A lone methionine sits in a loop at the edge of the binding site on our target, a DUF2383 domain-containing protein from Filimonas zeae. Beside it runs a helical face where greasy and polar side chains mingle.

The target sequence: MHKIQPMSNASIPLFLLRDLAIINGERVVKYQQIKRTGEKLELDMAGILSDMIQQSVVYQQELTDKISQLDGISMHAKKPGEVYHLWEEEQVMPEGRGRLQFLTFCEKEEQALQRAYRTVLEHVQAHEDIQFLLERHESDIDYELDHLARYRNAL

The starting design, an 80-residue minibinder: DLEERLDELLREVVRLAPGYPSAFLQIVRFADSSSPSSEEEREIHRVFARLRPENDGETGEELQEKINEVMEVARELRRS

Folding the sequences together gives this model.
């Protein structure tokens, strides 16, 4: 059982958003790595992986913009928090060298991201502005999961 | 291996500066380029210059060191 104990002020939502921003930034690196590997293996997945990279950049940018709106002062680097560590524990690599294994990997990565968002949403229910942003991201993640599942099933 | 080193350095950059996604993407694209142009390299230096004044001195110095390492490792990777 994981515990995230919110502080009783607005700074708690900002640290949670910062964790999600770091997660999305690390997803850019990971999807770029997988894109390089898929190109070497000639899997024809560059388009899908480029879309995943761009989505991660957009999510990171919107989270960063929200943090700036709420704090007004750029937060300095600190160790990532519990949401990041829970997400990090779920990280995997493709379990094979084929398109099926790479699509399954993408689905697992999107599901891990979805769980990270849902965890943060449990702790920001009194913050409607943040809740709206995160629910919009979660809706996009659901759409991508459906898209990836259709690709996988068509193999 | 150099690709693993590069990817770890990029993750460290994200952790140091999560608020600069456009600059970060430029660094990632530069690191992944097989033959970056002189203009791409100059753009990375302009990104460095913009980021340093907006961070505290200690964080700004560490960020600059990591970005320099990214560029050095990326150059070494291109030679291999």
């Amino acid at each position: 059982m994981h515990k995230i104990q919110p502080m009783s002020n607005a700074s708690i939502p900002l640290f949670l958003l910062r964790d999600l921003a770091i997660i999305n930034g690390e997803r850019v690196v990971k999807y770029q790595q997988i894109k390089r590997t898929g190109e070497k293996l000639e899997l024809d997945m560059a388009g899908i992986l480029s879309d995943m990279i761009q989505q991660s950049v957009v999510y990171q940018q919107e989270l960063t913009d929200k943090i700036s709106q709420l704090d007004g002062i750029s937060m300095h680097a600190k160790k990532p928090g519990e949401v990041y560590h829970l997400w990090e524990e779920e990280q995997v690599m493709p379990e094979g060298r084929g398109r099926l294994q790479f699509l399954t990997f993408c689905e697992k990565e999107e599901q891990a991201l979805q769980r990270a968002y849902r965890t943060v949403l449990e702790h920001v229910q009194a913050h409607e502005d943040i809740q709206f942003l995160l629910e919009r991201h979660e809706s996009d993640i659901d759409y991508e999961l459906d898209h990836l599942a259709r690709y996988r099933n068509a193999l | 291996d150099l690709e693993e080193r590069l990817d770890e350095l990029l993750r460290e950059v994200v952790r140091l500066a999560p608020g600069y996604p456009s600059a970060f993407l430029q660094i990632v694209r530069f690191a992944d380029s097989s033959s970056p142009s002189s203009e791409e390299e100059r753009e990375i230096h302009r990104v460095f210059a913009r980021l340093r004044p907006e961070n505290d001195g200690e964080t700004g110095e560490e960020l600059q060191e990591k970005i320099n390492e990214v560029m050095e490792v990326a150059r070494e990777l291109r030679r291999s």

Every structure and outcome here comes from computational prediction, with nothing measured. Mutations are always in the binder, and each mutant is compared with the parent sequence, the best design so far.

We begin with P18L and S34P. The binder's loop residue Pro18 rests against target Arg18 and Ile22, its backbone hydrogen-bonded to Gln60, while Ser34 has no lasting contact. The mutant is predicted to bind more tightly and becomes the parent sequence. Leu18 gives up the hydrogen bond but adds target Ala21 and Met75. That extra nonpolar contact probably outweighs salt bridges lost along the binder's first helix, though S34P may contribute.

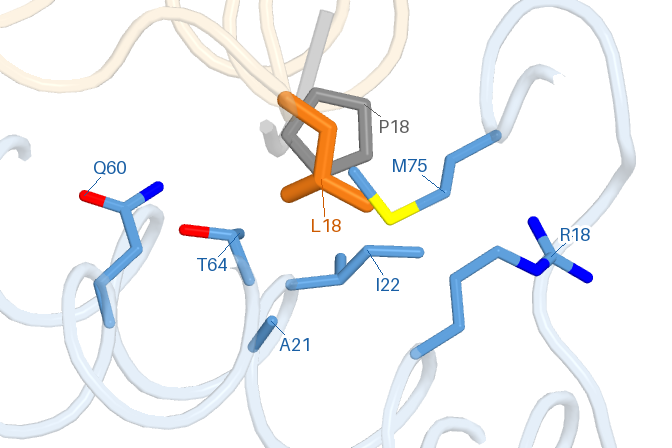
P18L, old side chain gray and new orange, with target residues including Ala21, Ile22 and Met75 in blue. The close-ups each come from a single predicted structure, whose polar contacts are dashed; some don't hold up in repeat predictions, and the text doesn't count them.

L6D and Y20S replace a leucine that grazes target Arg36 and a tyrosine lying against target His76. Predicted binding is far weaker, with no reliable pose. Losing the ring could be responsible, as could a charge disturbing the binder's fold.

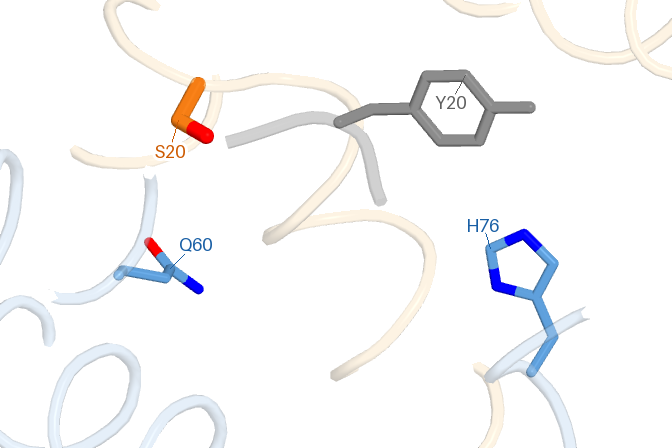
Y20S overlaid on the parent pose, near target Gln60 and His76.

R11N shortens a first-helix arginine that forms a salt bridge with target Glu26. This mutant is expected to bind more weakly. Asn11 still touches Glu26, but a neutral amide cannot pair with its charge, which likely explains the drop.

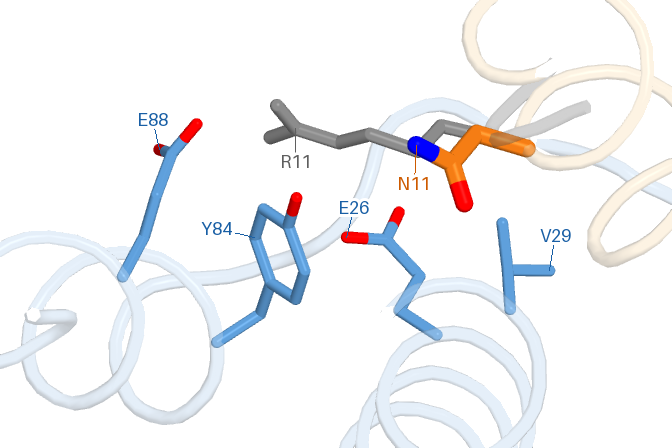
R11N beside target Glu26 and Val29.

E3A, E8L and R15L share that helix. Glu3 pairs with target Arg36, Glu8 has no regular partner, and Arg15 pairs with target Glu26 while lying across Ile22 and Pro80. Predicted binding is about the same, so the parent sequence stays. Both salt bridges go, but Leu15 keeps the nonpolar contacts, suggesting that these charges are dispensable.

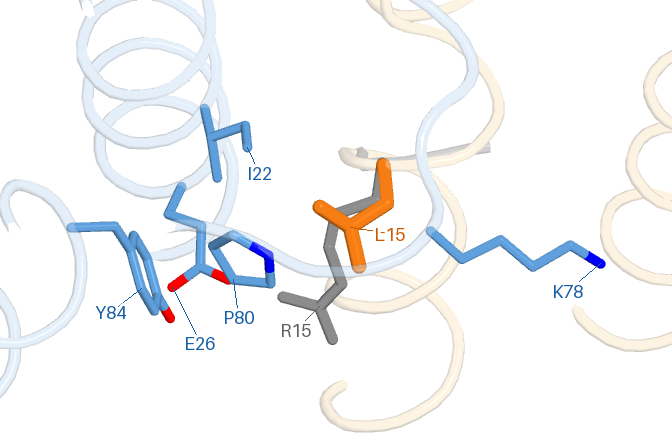
R15L with target Ile22, Glu26 and Pro80.

R15L returns alongside L10Y and G19W. Leu10 leans on target Val29, and Gly19 brushes target Met75 and His76. The trio is predicted to bind much more weakly and cannot be placed with confidence. Since R15L was tolerated earlier, suspicion falls on the bulky new aromatics.

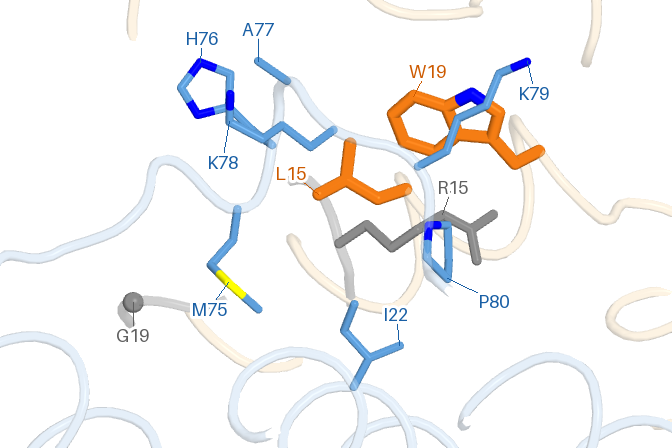
R15L and G19W near target Ile22, Met75, His76 and Pro80.

V14D alters a valine nestled against target Ile22, Gly25 and Glu26. Modelled binding weakens sharply, and no convincing complex emerges. Aspartate would probably have to shed water while sitting beside another negative charge.

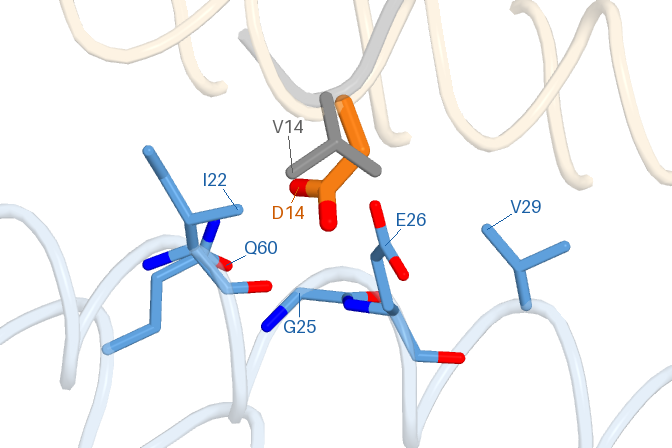
V14D overlaid on the parent pose, facing target Ile22, Gly25 and Glu26.

E65R reverses a charge in the fourth helix, away from the target. The mutant is predicted to bind more tightly and is kept. Arg65 makes no stable contact either, so the interface offers no explanation.

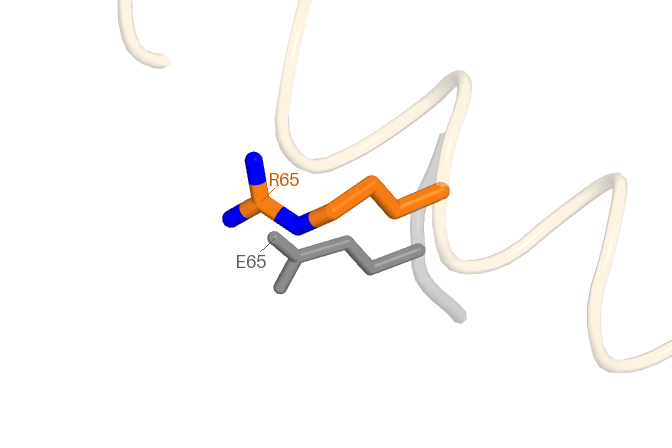
E65R, with no target residue close enough to show.

D32N neutralizes a second-helix aspartate that pairs with target Arg36. Tighter binding is predicted, and the mutation carries forward. Asn32 hydrogen-bonds to Arg36 and settles against both it and target Gln32, a fit that may repay the lost salt bridge.

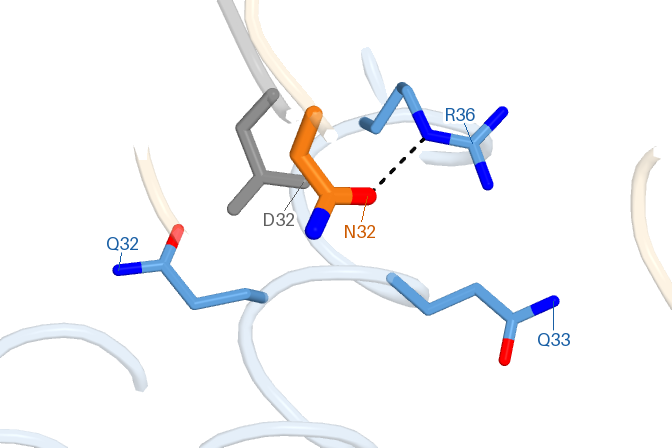
D32N with target Gln32, Gln33 and Arg36.

L18Y changes the leucine now touching target Arg18, Ala21 and Ile22, while E62V changes a residue with no steady partner. Together they are predicted to bind far more weakly. Tyr18 gains a backbone hydrogen bond to target Thr64 but loses Ala21, perhaps because its ring fits the patch poorly. Val62 stays out of contact.

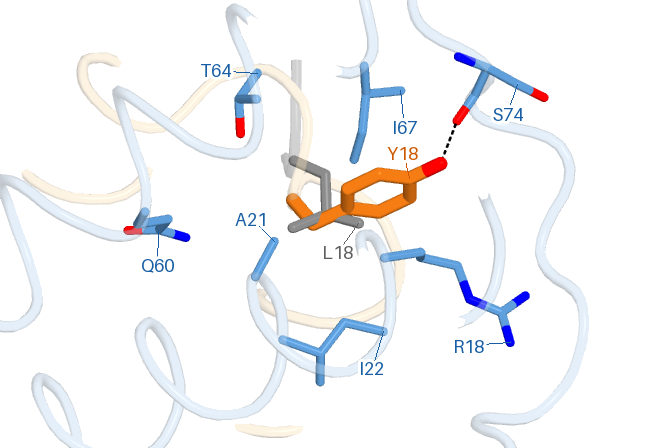
L18Y among target Arg18, Ala21, Ile22 and Thr64.

D7H, R11H and F24K span two helices. Asp7 touches target Gln33, Arg11 meets target Glu26, and Phe24 covers target Gly25, Val28, Val29 and Gln60. The prediction is much weaker binding, without a trustworthy pose. Placing lysine's charge against the valines is a plausible cause, though the histidines may share the blame.

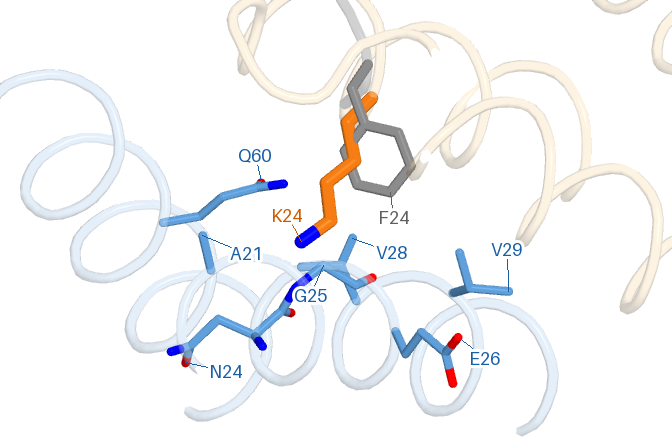
F24K overlaid on the parent pose, by target Gly25, Val28 and Val29.

E8R, V14A and F24L change the noncontacting Glu8, the valine over target Ile22, Gly25 and Glu26, and that same phenylalanine. This mutant is predicted to bind more tightly, and all three mutations join the parent sequence. Ala14 only skims the surface, and Leu24 sits on target Gly25 and Val28. The binder's Gly19 gains backbone hydrogen bonds to target Gln60 and Gln61, although Asn32 lets go of target Arg36. Smaller side chains may let the loop settle closer, but no single mutation can take the credit.

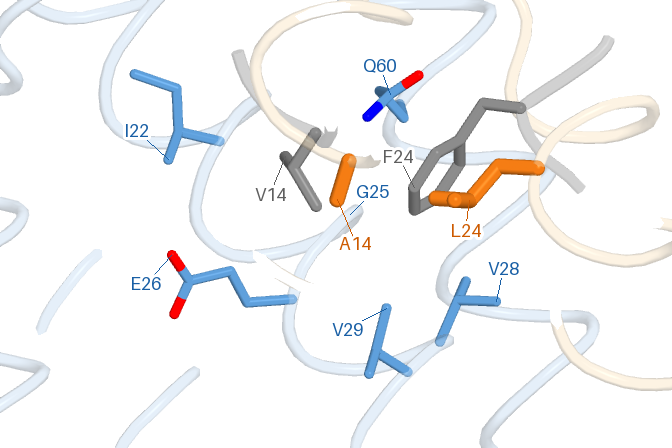
F24L and V14A around target Gly25, Val28 and Val29.

R11N, L18D and L24I come next. Arg11 touches target Glu26, Leu18 contacts target Ala21, Ile22, Gln60 and Met75, and Leu24 covers target Gly25 and Val28. Binding is computed to be far weaker, leaving the pose uncertain. Aspartate on a largely greasy patch looks costly, and R11N has already hurt by itself.

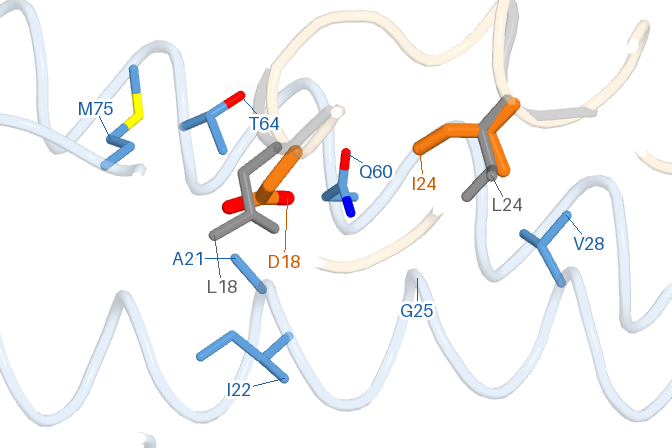
L18D and L24I overlaid on the parent pose, near target Ile22, Val28 and Met75.

R29E and N55L replace an arginine against target Gln32 and an asparagine just reaching target His76. Predicted binding tightens, so both are retained. Glu29 still meets Gln32 and Leu55 has no persistent contact, which leaves the gain unexplained.

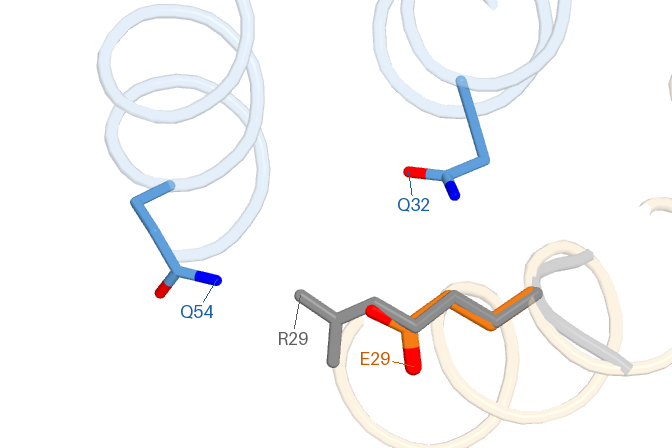
R29E with target Gln32 and Gln54.

L10F, L18M and L24F swap three leucines, which sit respectively on the target's Val29, its Ile22 patch, and its Gly25 and Val28. The mutant is predicted to bind much more weakly. All three replacements make contact, but Met18 loses target Ile22, Phe24 loses target Gly25, and neighboring contacts slip. Shape seems to matter as well as greasiness.

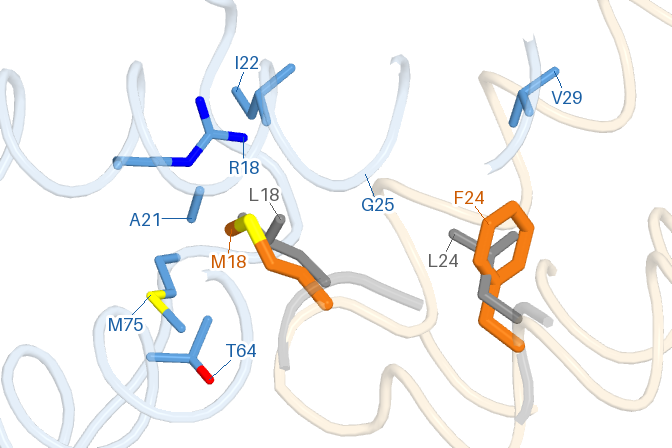
L18M and L24F with target Ile22, Gly25, Val29 and Met75.

E62D shortens a fourth-helix glutamate that lacks a regular partner. Expected binding hardly moves, and the parent sequence stands. Asp62 does form a salt bridge with target Lys78, possibly too exposed to water to add much.

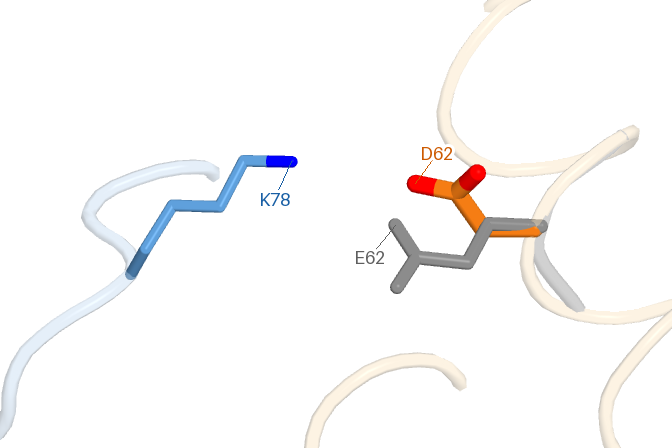
E62D beside target Lys78.

A14P replaces the alanine lightly touching target Gly25 and Val29. Far weaker binding is predicted. Pro14 presses on target Gly25, Glu26 and Val29, but binder Leu10 loses Val29 and binder Arg15 loses its salt bridge. Proline probably distorts the helix carrying them.

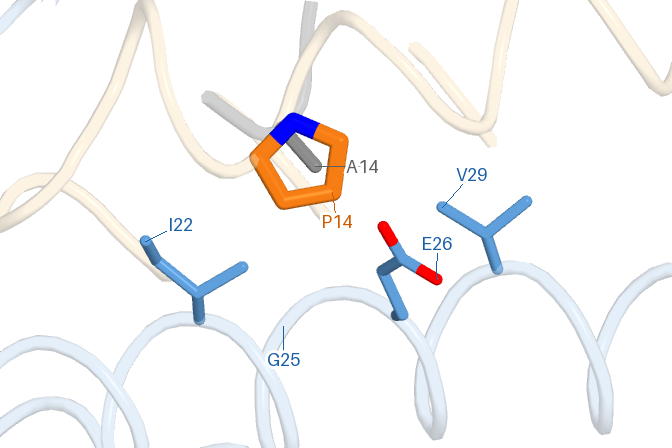
A14P facing target Gly25, Glu26 and Val29.

L18S and E62Q change the leucine on target Ala21, Ile22, Gln60 and Met75, plus the unpartnered glutamate. This pair is modelled as binding much more weakly. Ser18 makes only a backbone hydrogen bond to Gln60, and binder Gly19 loses its bonds to the target. Serine appears too small and polar to anchor the loop.

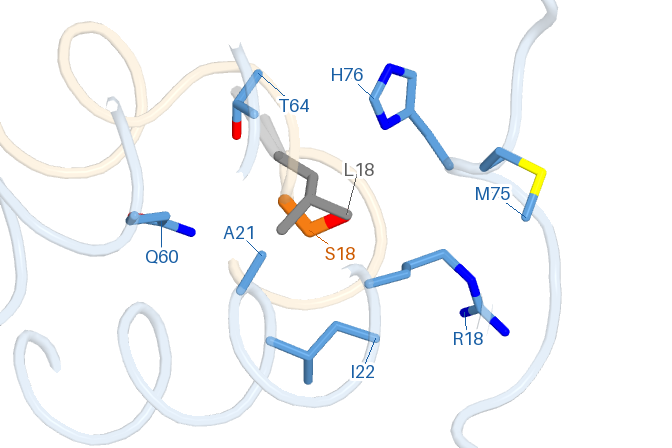
L18S among target Ala21, Ile22, Gln60 and Met75.

E62R reverses the charge of that same glutamate. Predicted binding is essentially unchanged, and the mutation is not kept. Arg62 finds no lasting partner, consistent with a peripheral position.

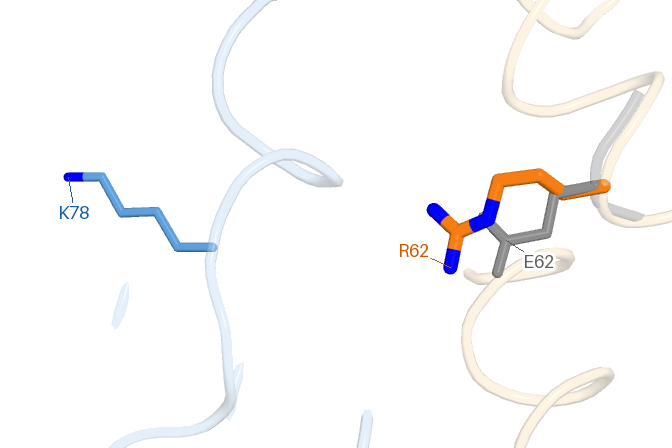
E62R near target Lys78.

The best design is therefore the mutant that introduced R29E and N55L, which also carries E8R, V14A, P18L, F24L, D32N, S34P and E65R. It has a confidently modelled interface and is predicted to bind far more tightly than the starting design.

Its sequence: DLEERLDRLLREVARLALGYPSALLQIVEFANSPSPSSEEEREIHRVFARLRPELDGETGEELQRKINEVMEVARELRRS

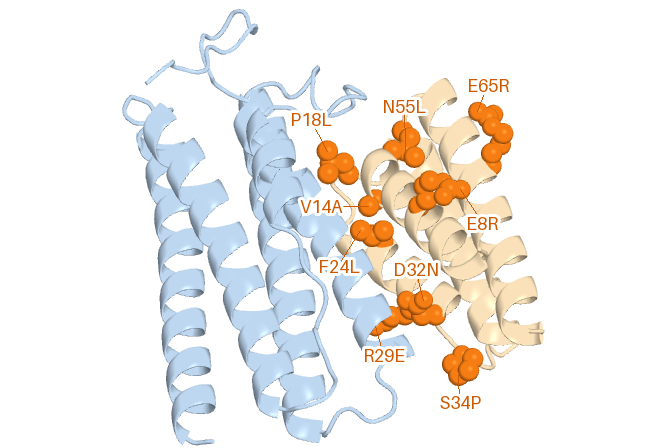
The final complex, target pale blue and binder pale orange, with side chains that differ from the start as orange spheres.

Against this target, the predictions favor a leucine at binder position 18, covering target Ala21, Ile22 and Met75, followed by a glycine whose backbone reaches target Gln60 and Gln61. Moderate nonpolar side chains on the binder (Leu10, Pro21, Leu24, Leu25 and Val28) cover the target's Val28, Val29, Ile53 and Val57, with a small, helix-friendly residue at 14 opposite target Gly25. At the polar edges, they favor arginine at 11 by target Glu26 and asparagine at 32 by target Arg36. Position 15 seems to need length more than charge.

They argue against aspartate or proline at 14 and, less certainly because those mutations came in groups, against polar or aromatic residues at 18, lysine at 24, and aromatic bulk at 10 or 19. An extra salt bridge at the rim brings little predicted benefit.